# Building a binder for a DUF664 domain: a greasy groove with polar edges

The target is a bacterial DUF664 domain-containing protein, and the site on it poses a mixed chemical problem. Its F41, V49, F70 and M114 offer oily surface, which rewards nonpolar side chains. Threaded among them are groups that want polar partners: S40, H50, T72, S74 and H112. Two acids, D36 and D66, sit at the edges, along with the positively charged K115. A binder has to cover the oily parts without leaving the polar ones unsatisfied.

The binder is a 66-residue minibinder with four helices. Each variant below is made on the current lead, which changes only when a variant is predicted to bind better. Everything here, structures and outcomes alike, is computed; nothing was measured in a lab.

Target sequence: MLAIDDLRTLFRFNAWANDRTRRAVASLPEEKLYIDMKNSFGSIHGTLVHLVGAEDIWLQRLNGADPGVFMTPSAYATWNSVESKWMEVEAGHAAFIAAMPDGTLDRTLTFHNMKGELVSQKVWMALQHLVNHSTYHRGQVTTLVRQAGGTPVGTDLILFYRQHGV

Starting binder sequence: MEKFSENYKFYKKLFKKLGVKDKESAFEFIYKFKKERKGGFSENYKKFKKEFPNITKDDLFLIKSI

Predicted structure:
């Protein structure tokens, strides 16, 4: 079971990795974000909307929204709109993590999933999953940035630990 | 009363739009999508649009997030 300080460290990592990912994406001409890369979410843009959307829906659930509002590519059609929403969501997670009362990690979060099922999830598991899920999709974005002719950046967890004296 | 509860206005609207009337039909739709999701997003959208003419790209995007 992860301690609260371990999860706080993981969320600092997540923000650090997201910042590096945003910089890599911003270095591309914006039209490159919409090229059909024949991947699961279609393009760099689609992959980013999914990545940010997952961080966003978990924040909504943690704050008691059910059902939450899911991000869609048409609602966040530009890089500026994706980047702005990403910064907002990231600030929301930072605030949640900073303000968590004792015992929050062991509490059960209950919500309806996309299939309409009522599910229960321990808060610490949801938070750990969020960082893991974003790491998975940042890996996809890194590859897509390279394939689009950009310069990918390293976002490995161990790089973060080394840079921050852990 | 396990169909679409009041708390699922968004999902209820989506599945109703696609012709999915209840939870079991929704699971059949998702299973079919999972079974047929080879290729990229555009190929999958074209395929599902033939079976579900009212599906939008945003609809399929959201279903993939399951």
């Amino acid at each position: 079971m992860l301690a609260i300080d371990d999860l706080r460290t993981l969320f600092r990592f997540n923000a650090w990795a997201n910042d590096r990912t945003r910089r890599a994406v911003a270095s591309l001409p914006e039209e490159k974000l919409y090229i059909d890369m024949k991947n699961s979410f279609g393009s760099i843009h689609g992959t980013l909307v999914h990545l940010v959307g997952a961080e966003d829906i978990w924040l909504q659930r943690l704050n008691g929204a059910d059902p939450g509002v899911f991000m869609t590519p048409s609602a966040y059609a530009t890089w500026n709109s994706v980047e702005s929403k990403w910064m907002e969501v990231e600030a929301g997670h930072a605030a949640f993590i900073a303000a968590m009362p004792d015992g929050t990690l062991d509490r059960t979060l209950t919500f309806h999933n996309m299939k309409g099922e009522l599910v229960s999830q321990k808060v610490w598991m949801a938070l750990q999953h969020l960082v893991n899920h974003s790491t998975y999709h940042r890996g996809q974005v890194t590859t897509l940035v390279r394939q689009a002719g950009g310069t990918p950046v390293g976002t490995d967890l161990i790089l973060f630990y080394r840079q921050h004296g852990v | 009363m396990e169909k679409f509860s009041e708390n699922y206005k968004f999902y209820k609207k989506l599945f109703k739009k696609l012709g999915v009337k209840d939870k079991e039909s929704a699971f059949e739709f998702i299973y079919k999508f999972k079974k047929e999701r080879k290729g990229g997003f555009s190929e999958n959208y074209k395929k599902f649009k033939k079976e579900f003419p009212n599906i939008t790209k945003d609809d399929l995007f959201l279903i993939k997030s399951i």

## The binder's first loop, F61 and Y8

How would binding to the target shift if the binder took on K3R?

Prediction: it would probably not shift, and the lead stays as it is. Binder residue 3 sits in the loop before helix 1, and neither lysine nor arginine makes a lasting contact with the target. The swap also keeps the positive charge, so little changes chemically.

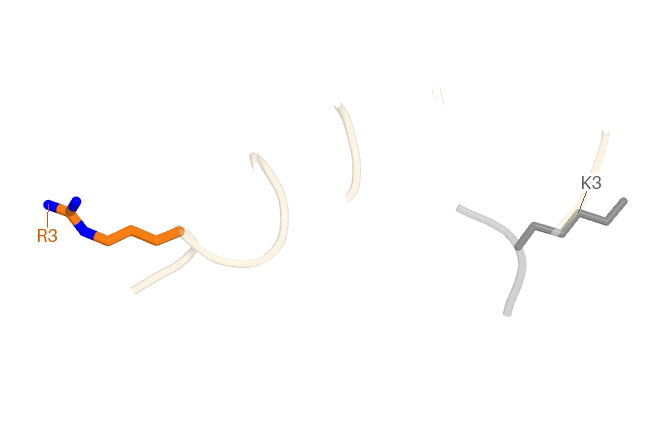
K3R on the binder, with the old side chain in gray and the new one in orange; no target residue lies close enough to be drawn. Dashes in these pictures mark polar contacts in a single prediction; the text counts only contacts that most of the models share.

What happens to binding if we go with S42A and F61L together?

Prediction: it gets much weaker, so neither substitution is kept. In the lead, F61 on helix 4 nestles among the target's F41, G46, V49, H50 and P73, while S42 on helix 3 only grazes D36. With both changed, the model no longer settles on a trustworthy placement. Leucine is smaller than phenylalanine and has no aromatic ring, which may matter in that pocket, but the pair can't be untangled.

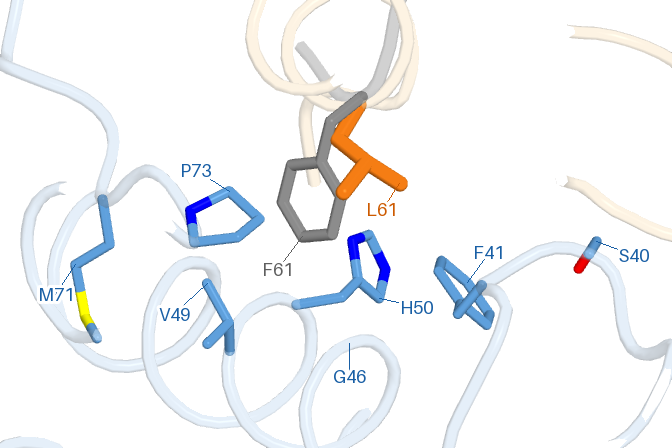
F61L on the binder, beside the target's F41, G46, V49, H50 and P73.

Could Y8F weaken the interaction with the target?

Prediction: unlikely; it should stay similar, and Y8 remains in the lead. On helix 1, Y8 uses its side chain to hydrogen-bond to the backbone of the target's H112, and it also rests against H112 and G116. Phenylalanine lacks the hydroxyl, and only the G116 contact survives. The lost hydrogen bond apparently contributes little here.

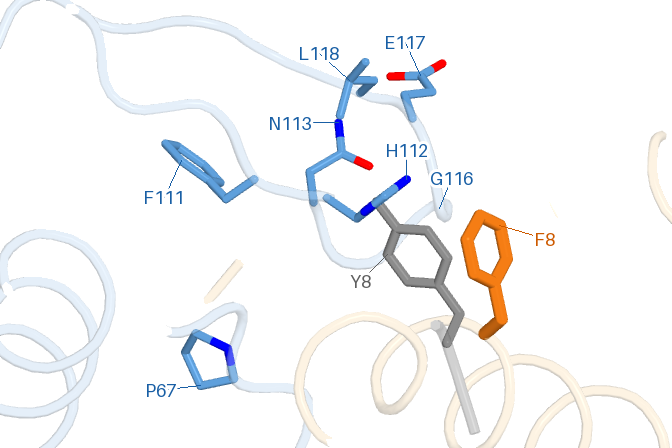
Y8F on the binder, near the target's H112 and G116.

Up, down, or flat: binding after S5G?

Prediction: flat, so S5 stays. This loop residue has no settled partner on the target, and glycine merely comes near D66. Elsewhere, the binder's K64 loses its hydrogen bond to the backbone of S40, with no visible penalty in the prediction.

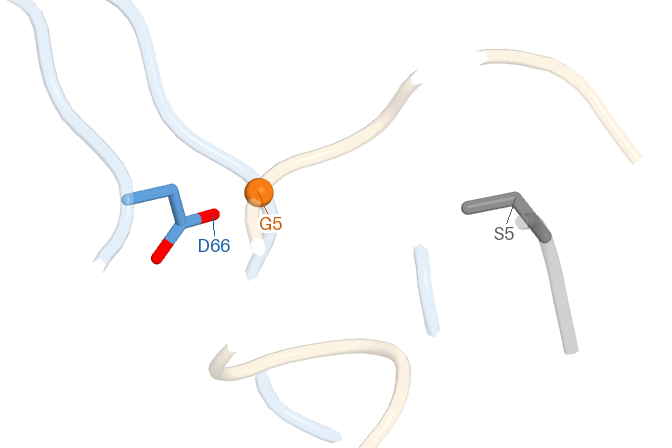
S5G on the binder, with the target's D66.

## Helix 4 against T72 and S74

How would binding shift if the binder took on D58F?

Prediction: it would likely weaken by a wide margin, and D58 stays. This helix 4 aspartate hydrogen-bonds to the target's T72 and S74, and to the backbone of S74 as well. The variant has no reliable modelled placement. A plausible reason is that phenylalanine's nonpolar ring cannot replace those hydrogen bonds.

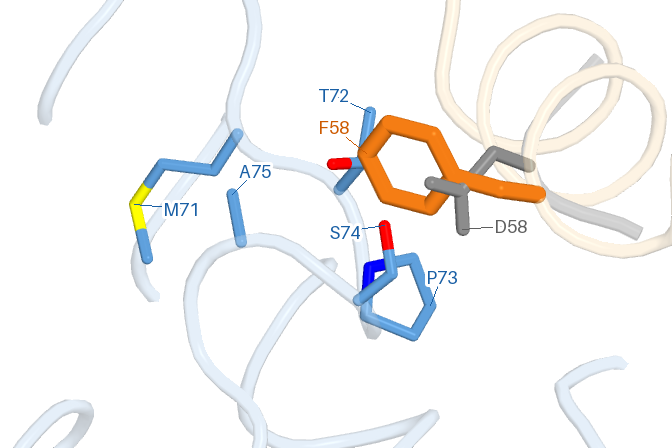
D58F on the binder, near the target's T72, P73 and S74.

What happens to binding if we go with D58K at that same position?

Prediction: again it gets much weaker, and the aspartate is retained. Lysine is polar, unlike phenylalanine, yet the predicted placement is lost all the same. Lysine carries the opposite charge to aspartate, so it seems that polarity alone is not enough to serve T72 and S74.

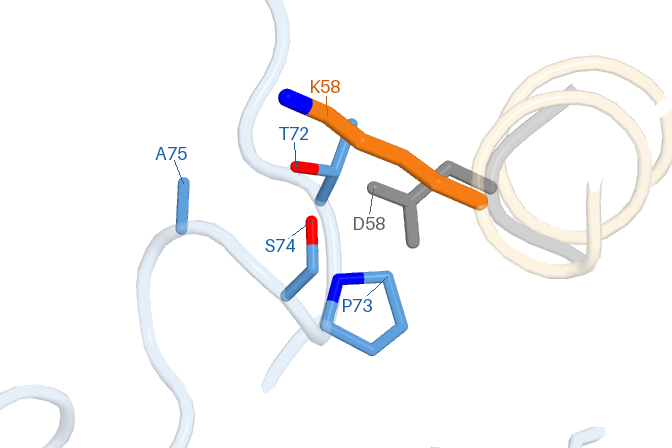
D58K on the binder, near the target's T72, P73 and S74.

Could I30P plus F61H weaken the interaction with the target?

Prediction: yes, it likely weakens it severely, and the lead is unchanged. I30, on helix 2, has no steady contact with the target, while F61 fills the pocket around V49 and H50. No dependable placement remains. Proline tends to disrupt a helix and histidine is more polar than phenylalanine, so either substitution could be responsible.

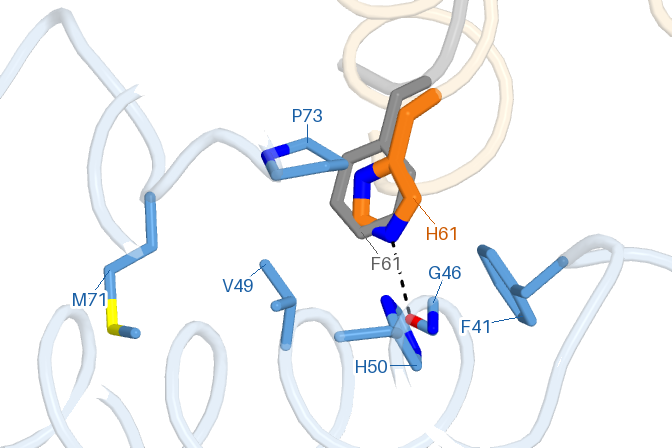
F61H on the binder, beside the target's F41, G46, V49, H50 and P73.

## The binder's C-terminal end, near F70 and M114

Up, down, or flat: binding after I66V?

Prediction: flat, and I66 stays. The binder's last residue leans on the target's M114 and K115. Valine keeps the M114 contact and gives up the one with K115. Both side chains are nonpolar and similar in size, which probably explains the small effect.

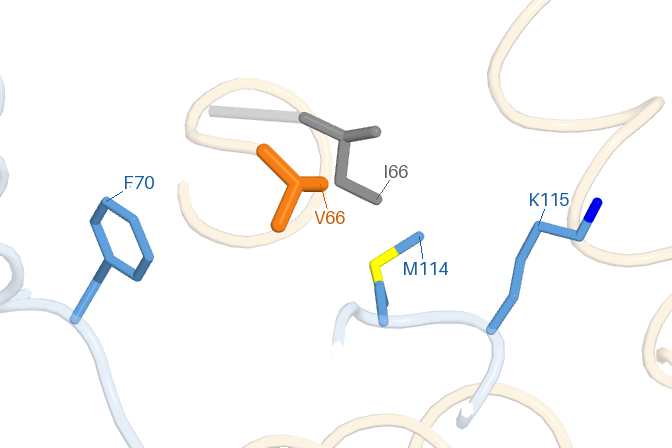
I66V on the binder, with the target's F70, M114 and K115.

How would binding shift if the binder took on L62V?

Prediction: it would probably not shift, so L62 stays. On helix 4, L62 touches the target's F70 and T72; valine holds on to F70 but not T72. K64's hydrogen bond to the backbone of S40 disappears too. Keeping a nonpolar side chain against F70 may be what preserves binding.

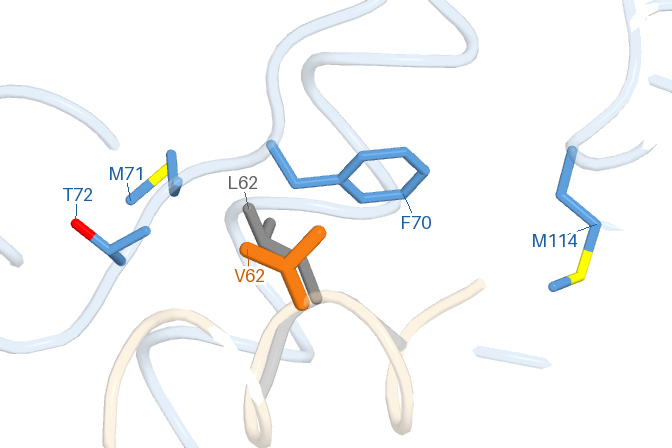
L62V on the binder, with the target's F70 and T72.

## Helix 3 against the N39 to G42 loop

What happens to binding if we go with F41V?

Prediction: it gets much weaker, and the binder's F41 stays. This helix 3 residue lies against the target's own F41 and G42, and its backbone hydrogen-bonds with the backbone of N39. Valine still reaches the target's F41 but loses the other two contacts. Its smaller, non-aromatic side chain probably covers this loop less well.

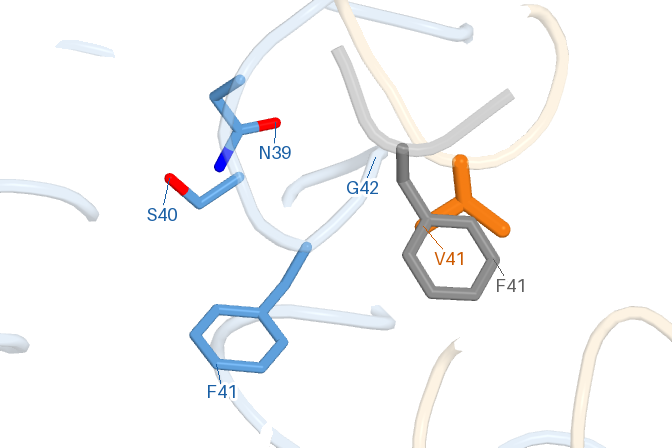
F41V on the binder, with the target's N39, F41 and G42.

Could F27K, I30L, F41M and S65A together weaken the interaction with the target?

Prediction: yes, it likely weakens it, though less drastically than F41V, and none of the four is kept. K27 on helix 2 loses its predecessor's contact with the target's K115, where two positive charges would suit each other poorly. L30 comes just within reach of K115. M41 preserves the backbone bond with N39 and touches S40 and the target's F41. A65, on helix 4, loses the hydrogen bond to H50 but meets F70. K64 also drops its bond to the backbone of S40. The blame can't be divided among the four.

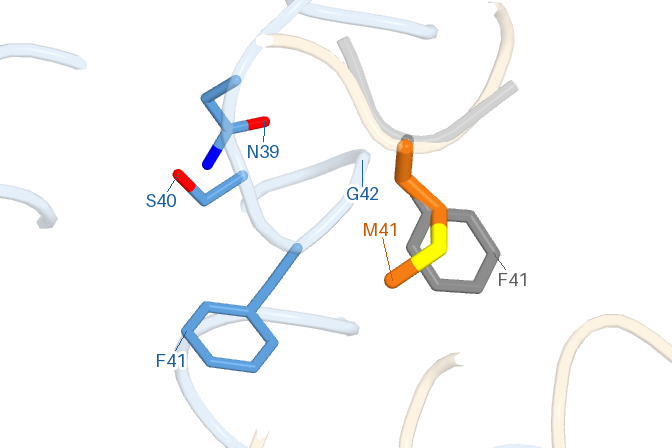
F41M on the binder, with the target's N39, S40, F41 and G42.

## The N-terminal segment, with helices 3 and 4

Up, down, or flat: binding after K3R, F4E, N7I and K64I?

Prediction: up, and all four substitutions go into the new lead. The whole modelled placement shifts. R3 and E4 now come near H112, and I7 on helix 1 meets M114, where N7 had only skimmed D66, P67 and H112. On helix 4, I64 trades K64's hydrogen bonds at S40 for contact with the target's F41. F61 gains T72, while I66 moves from M114 to F70, and F27 lets go of K115. Added nonpolar surface at 7 and 64 may help, but no single substitution can take the credit.

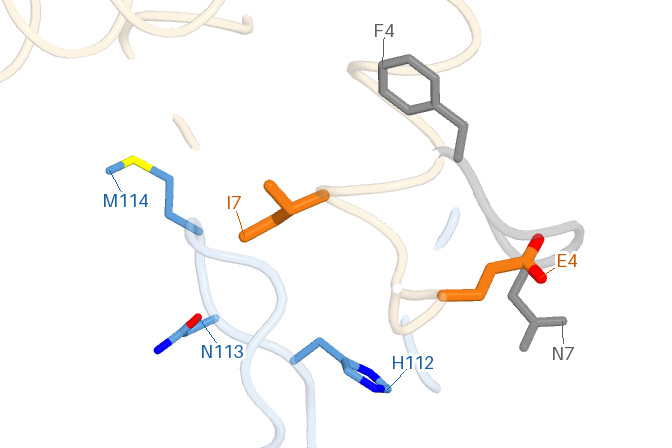
N7I and F4E on the binder, near the target's H112 and M114.

How would binding shift if this lead took on S42D?

Prediction: it would probably not shift, so S42 stays. In the new lead S42 hydrogen-bonds to the target's D36; D42 instead places a second negative charge beside it. That should be unfavorable, yet new contacts appear elsewhere: I7 with G68, F10 with V69, and K23 with the backbone of K115. These may offset the cost.

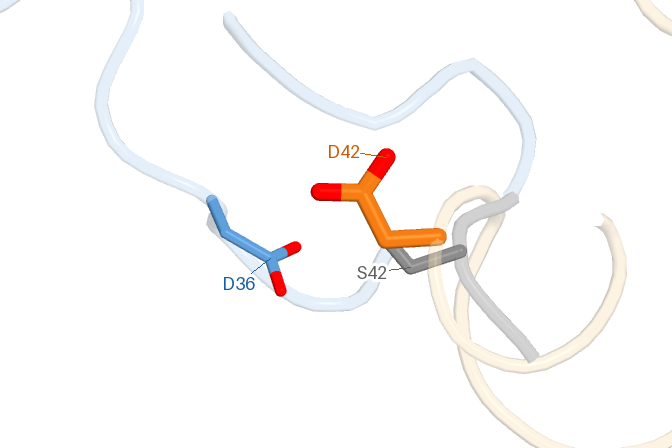
S42D on the binder, next to the target's D36.

What happens to binding if we go with E6V, K34G, D58E and S65T?

Prediction: it gets much weaker, and the lead keeps its original residues. E6 on helix 1 forms a salt bridge with the target's R61, though it also sits near the like-charged D66. K34 on helix 2 is only marginally close to M114, D58 serves T72 and S74, and S65 bonds to H50. The variant yields no credible placement. Glutamate keeps aspartate's charge but is longer, so D58E could be a culprit; the mixture doesn't prove it.

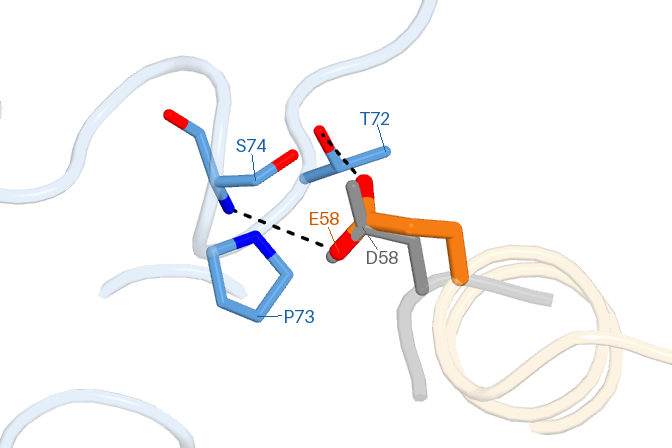
D58E on the binder, with the target's T72, P73 and S74.

Could R3Q, E4K, E6L and D58G weaken the interaction with the target?

Prediction: yes, it likely weakens it greatly, and none is adopted. L6 finds nonpolar company in I57, P67 and F70, Y8 touches K115 and G116, and K9 forms a salt bridge with D66. Q3 and K4 stay loosely near H112. Against those gains, G58 has no side chain to hold T72 and S74, and that loss probably weighs heavily. The binder's F41 also leaves G42, and S42 loses D36.

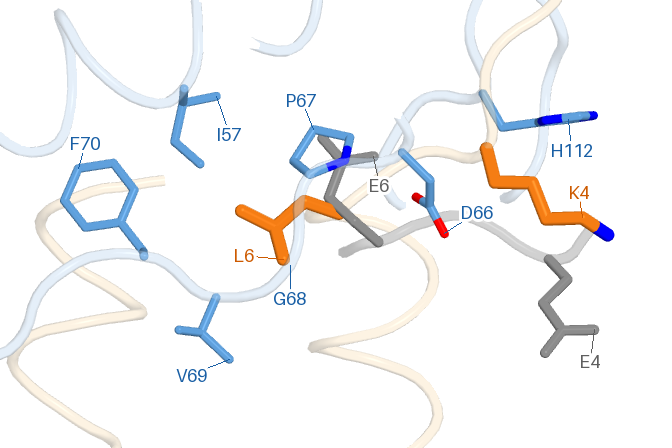
E6L and E4K on the binder, with the target's I57, D66, P67, F70 and H112.

Up, down, or flat: binding after E6P alone?

Prediction: up, and P6 joins the lead. Proline gives up the salt bridge with R61 but settles against D66, P67, G68 and H112. Nearby, M1 and I7 reach G116, and the backbones of E2 and G116 hydrogen-bond. Removing a negative charge from beside D66 may be part of the benefit.

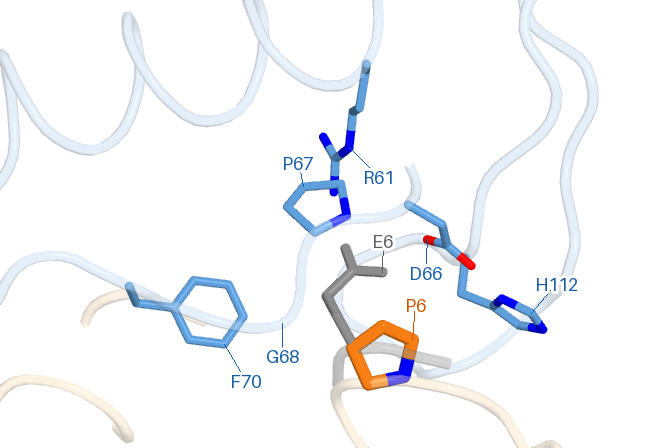
E6P on the binder, with the target's R61, D66, P67, G68 and H112.

## Helix 4 and the C-terminal end, beside F41 and F70

How would binding shift if the binder took on I64V?

Prediction: it would probably not shift, so I64 stays for now. Valine keeps the same contact with the target's F41. The two side chains are both nonpolar and differ little in size, which fits a flat result.

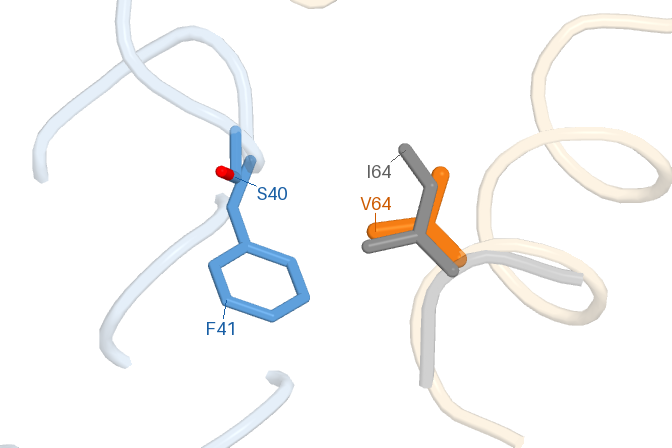
I64V on the binder, with the target's S40 and F41.

What happens to binding if we go with I64V and I66F together?

Prediction: it improves, and both substitutions enter the lead. V64 still touches the target's F41, and F66 meets the same F70 and M114 as isoleucine did, while I7 lets go of G116. Since I64V alone is flat on this same lead, the gain likely depends on F66, whose larger aromatic side chain may cover the oily surface better.

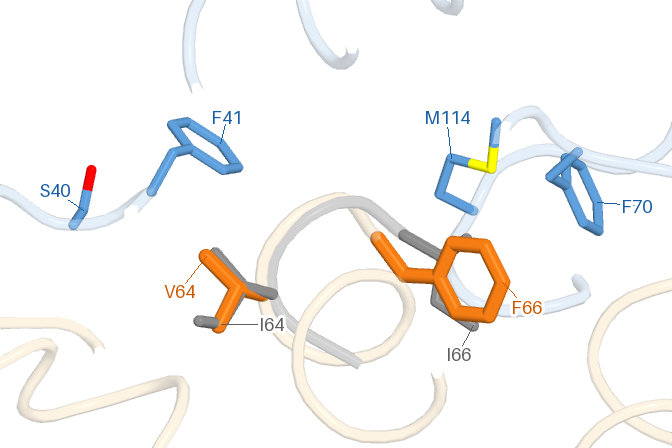
I66F and I64V on the binder, with the target's F41, F70 and M114.

Could S65T plus F66R weaken the interaction with the target?

Prediction: yes, it likely weakens it greatly, and S65 and F66 stay. T65 retains the hydrogen bond to H50 and adds contact with F70. R66 bonds to the backbone of G68 and still touches M114, but loses F70. At the other end of the binder, M1 loses K115 and G116, and E2 loses its backbone bond to G116. Putting a charged side chain on an oily patch is the likelier problem, though the two substitutions weren't separated.

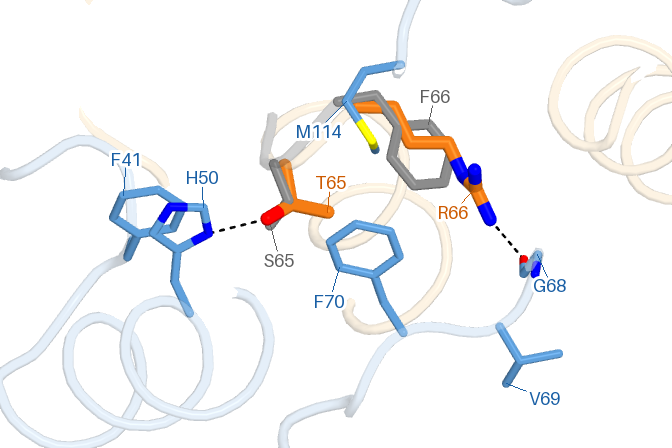
F66R and S65T on the binder, with the target's H50, G68, F70 and M114.

## The final design and what this target wants

The best design overall is the lead carrying K3R, F4E, E6P, N7I, K64V and I66F relative to the start. It is predicted to bind far better than the starting binder, with a confidently modelled interface.

Final binder sequence: MERESPIYKFYKKLFKKLGVKDKESAFEFIYKFKKERKGGFSENYKKFKKEFPNITKDDLFLIVSF

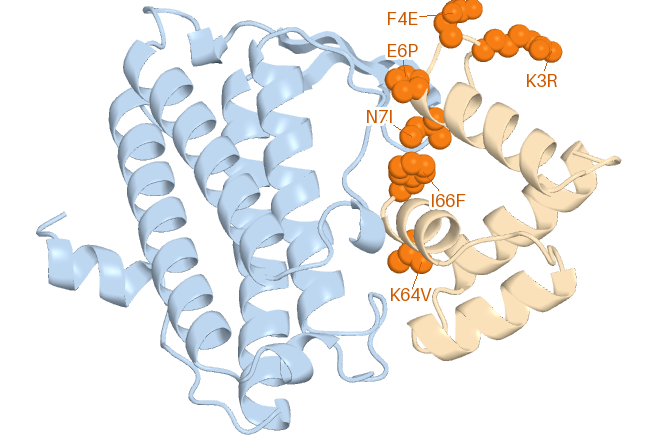
The whole final complex, with the target in pale blue, the binder in pale orange, and side chains that differ from the start as orange spheres.

The predictions favor treating D58 as an anchor. Its short, negatively charged side chain serves T72 and S74, and both single replacements, F and K, are sharply worse. E and G also appear only in much weaker variants, though alongside other changes.

They also favor aromatic residues at two pockets. The binder's F41 covers the N39 to G42 loop, and valine there is costly by itself. F61 fills the space around V49 and H50; leucine and histidine both fare badly, but never alone, so that lesson is less certain.

Along F70 and M114, nonpolar side chains suit positions 62 and 66. Modest trims are tolerated, phenylalanine at 66 looks helpful, and arginine there is best avoided. Position 64 accepts isoleucine or valine against the target's F41. Isoleucine at 7 belongs to a successful group, so its own share is unknown.

At position 6, beside D66, proline is favored over glutamate. S65 pairs with H50, and its replacements appear only in weaker mixtures, so keeping it is the cautious choice. Positions 3, 5 and 8 are more forgiving in the single changes tried, and effort is probably better spent elsewhere.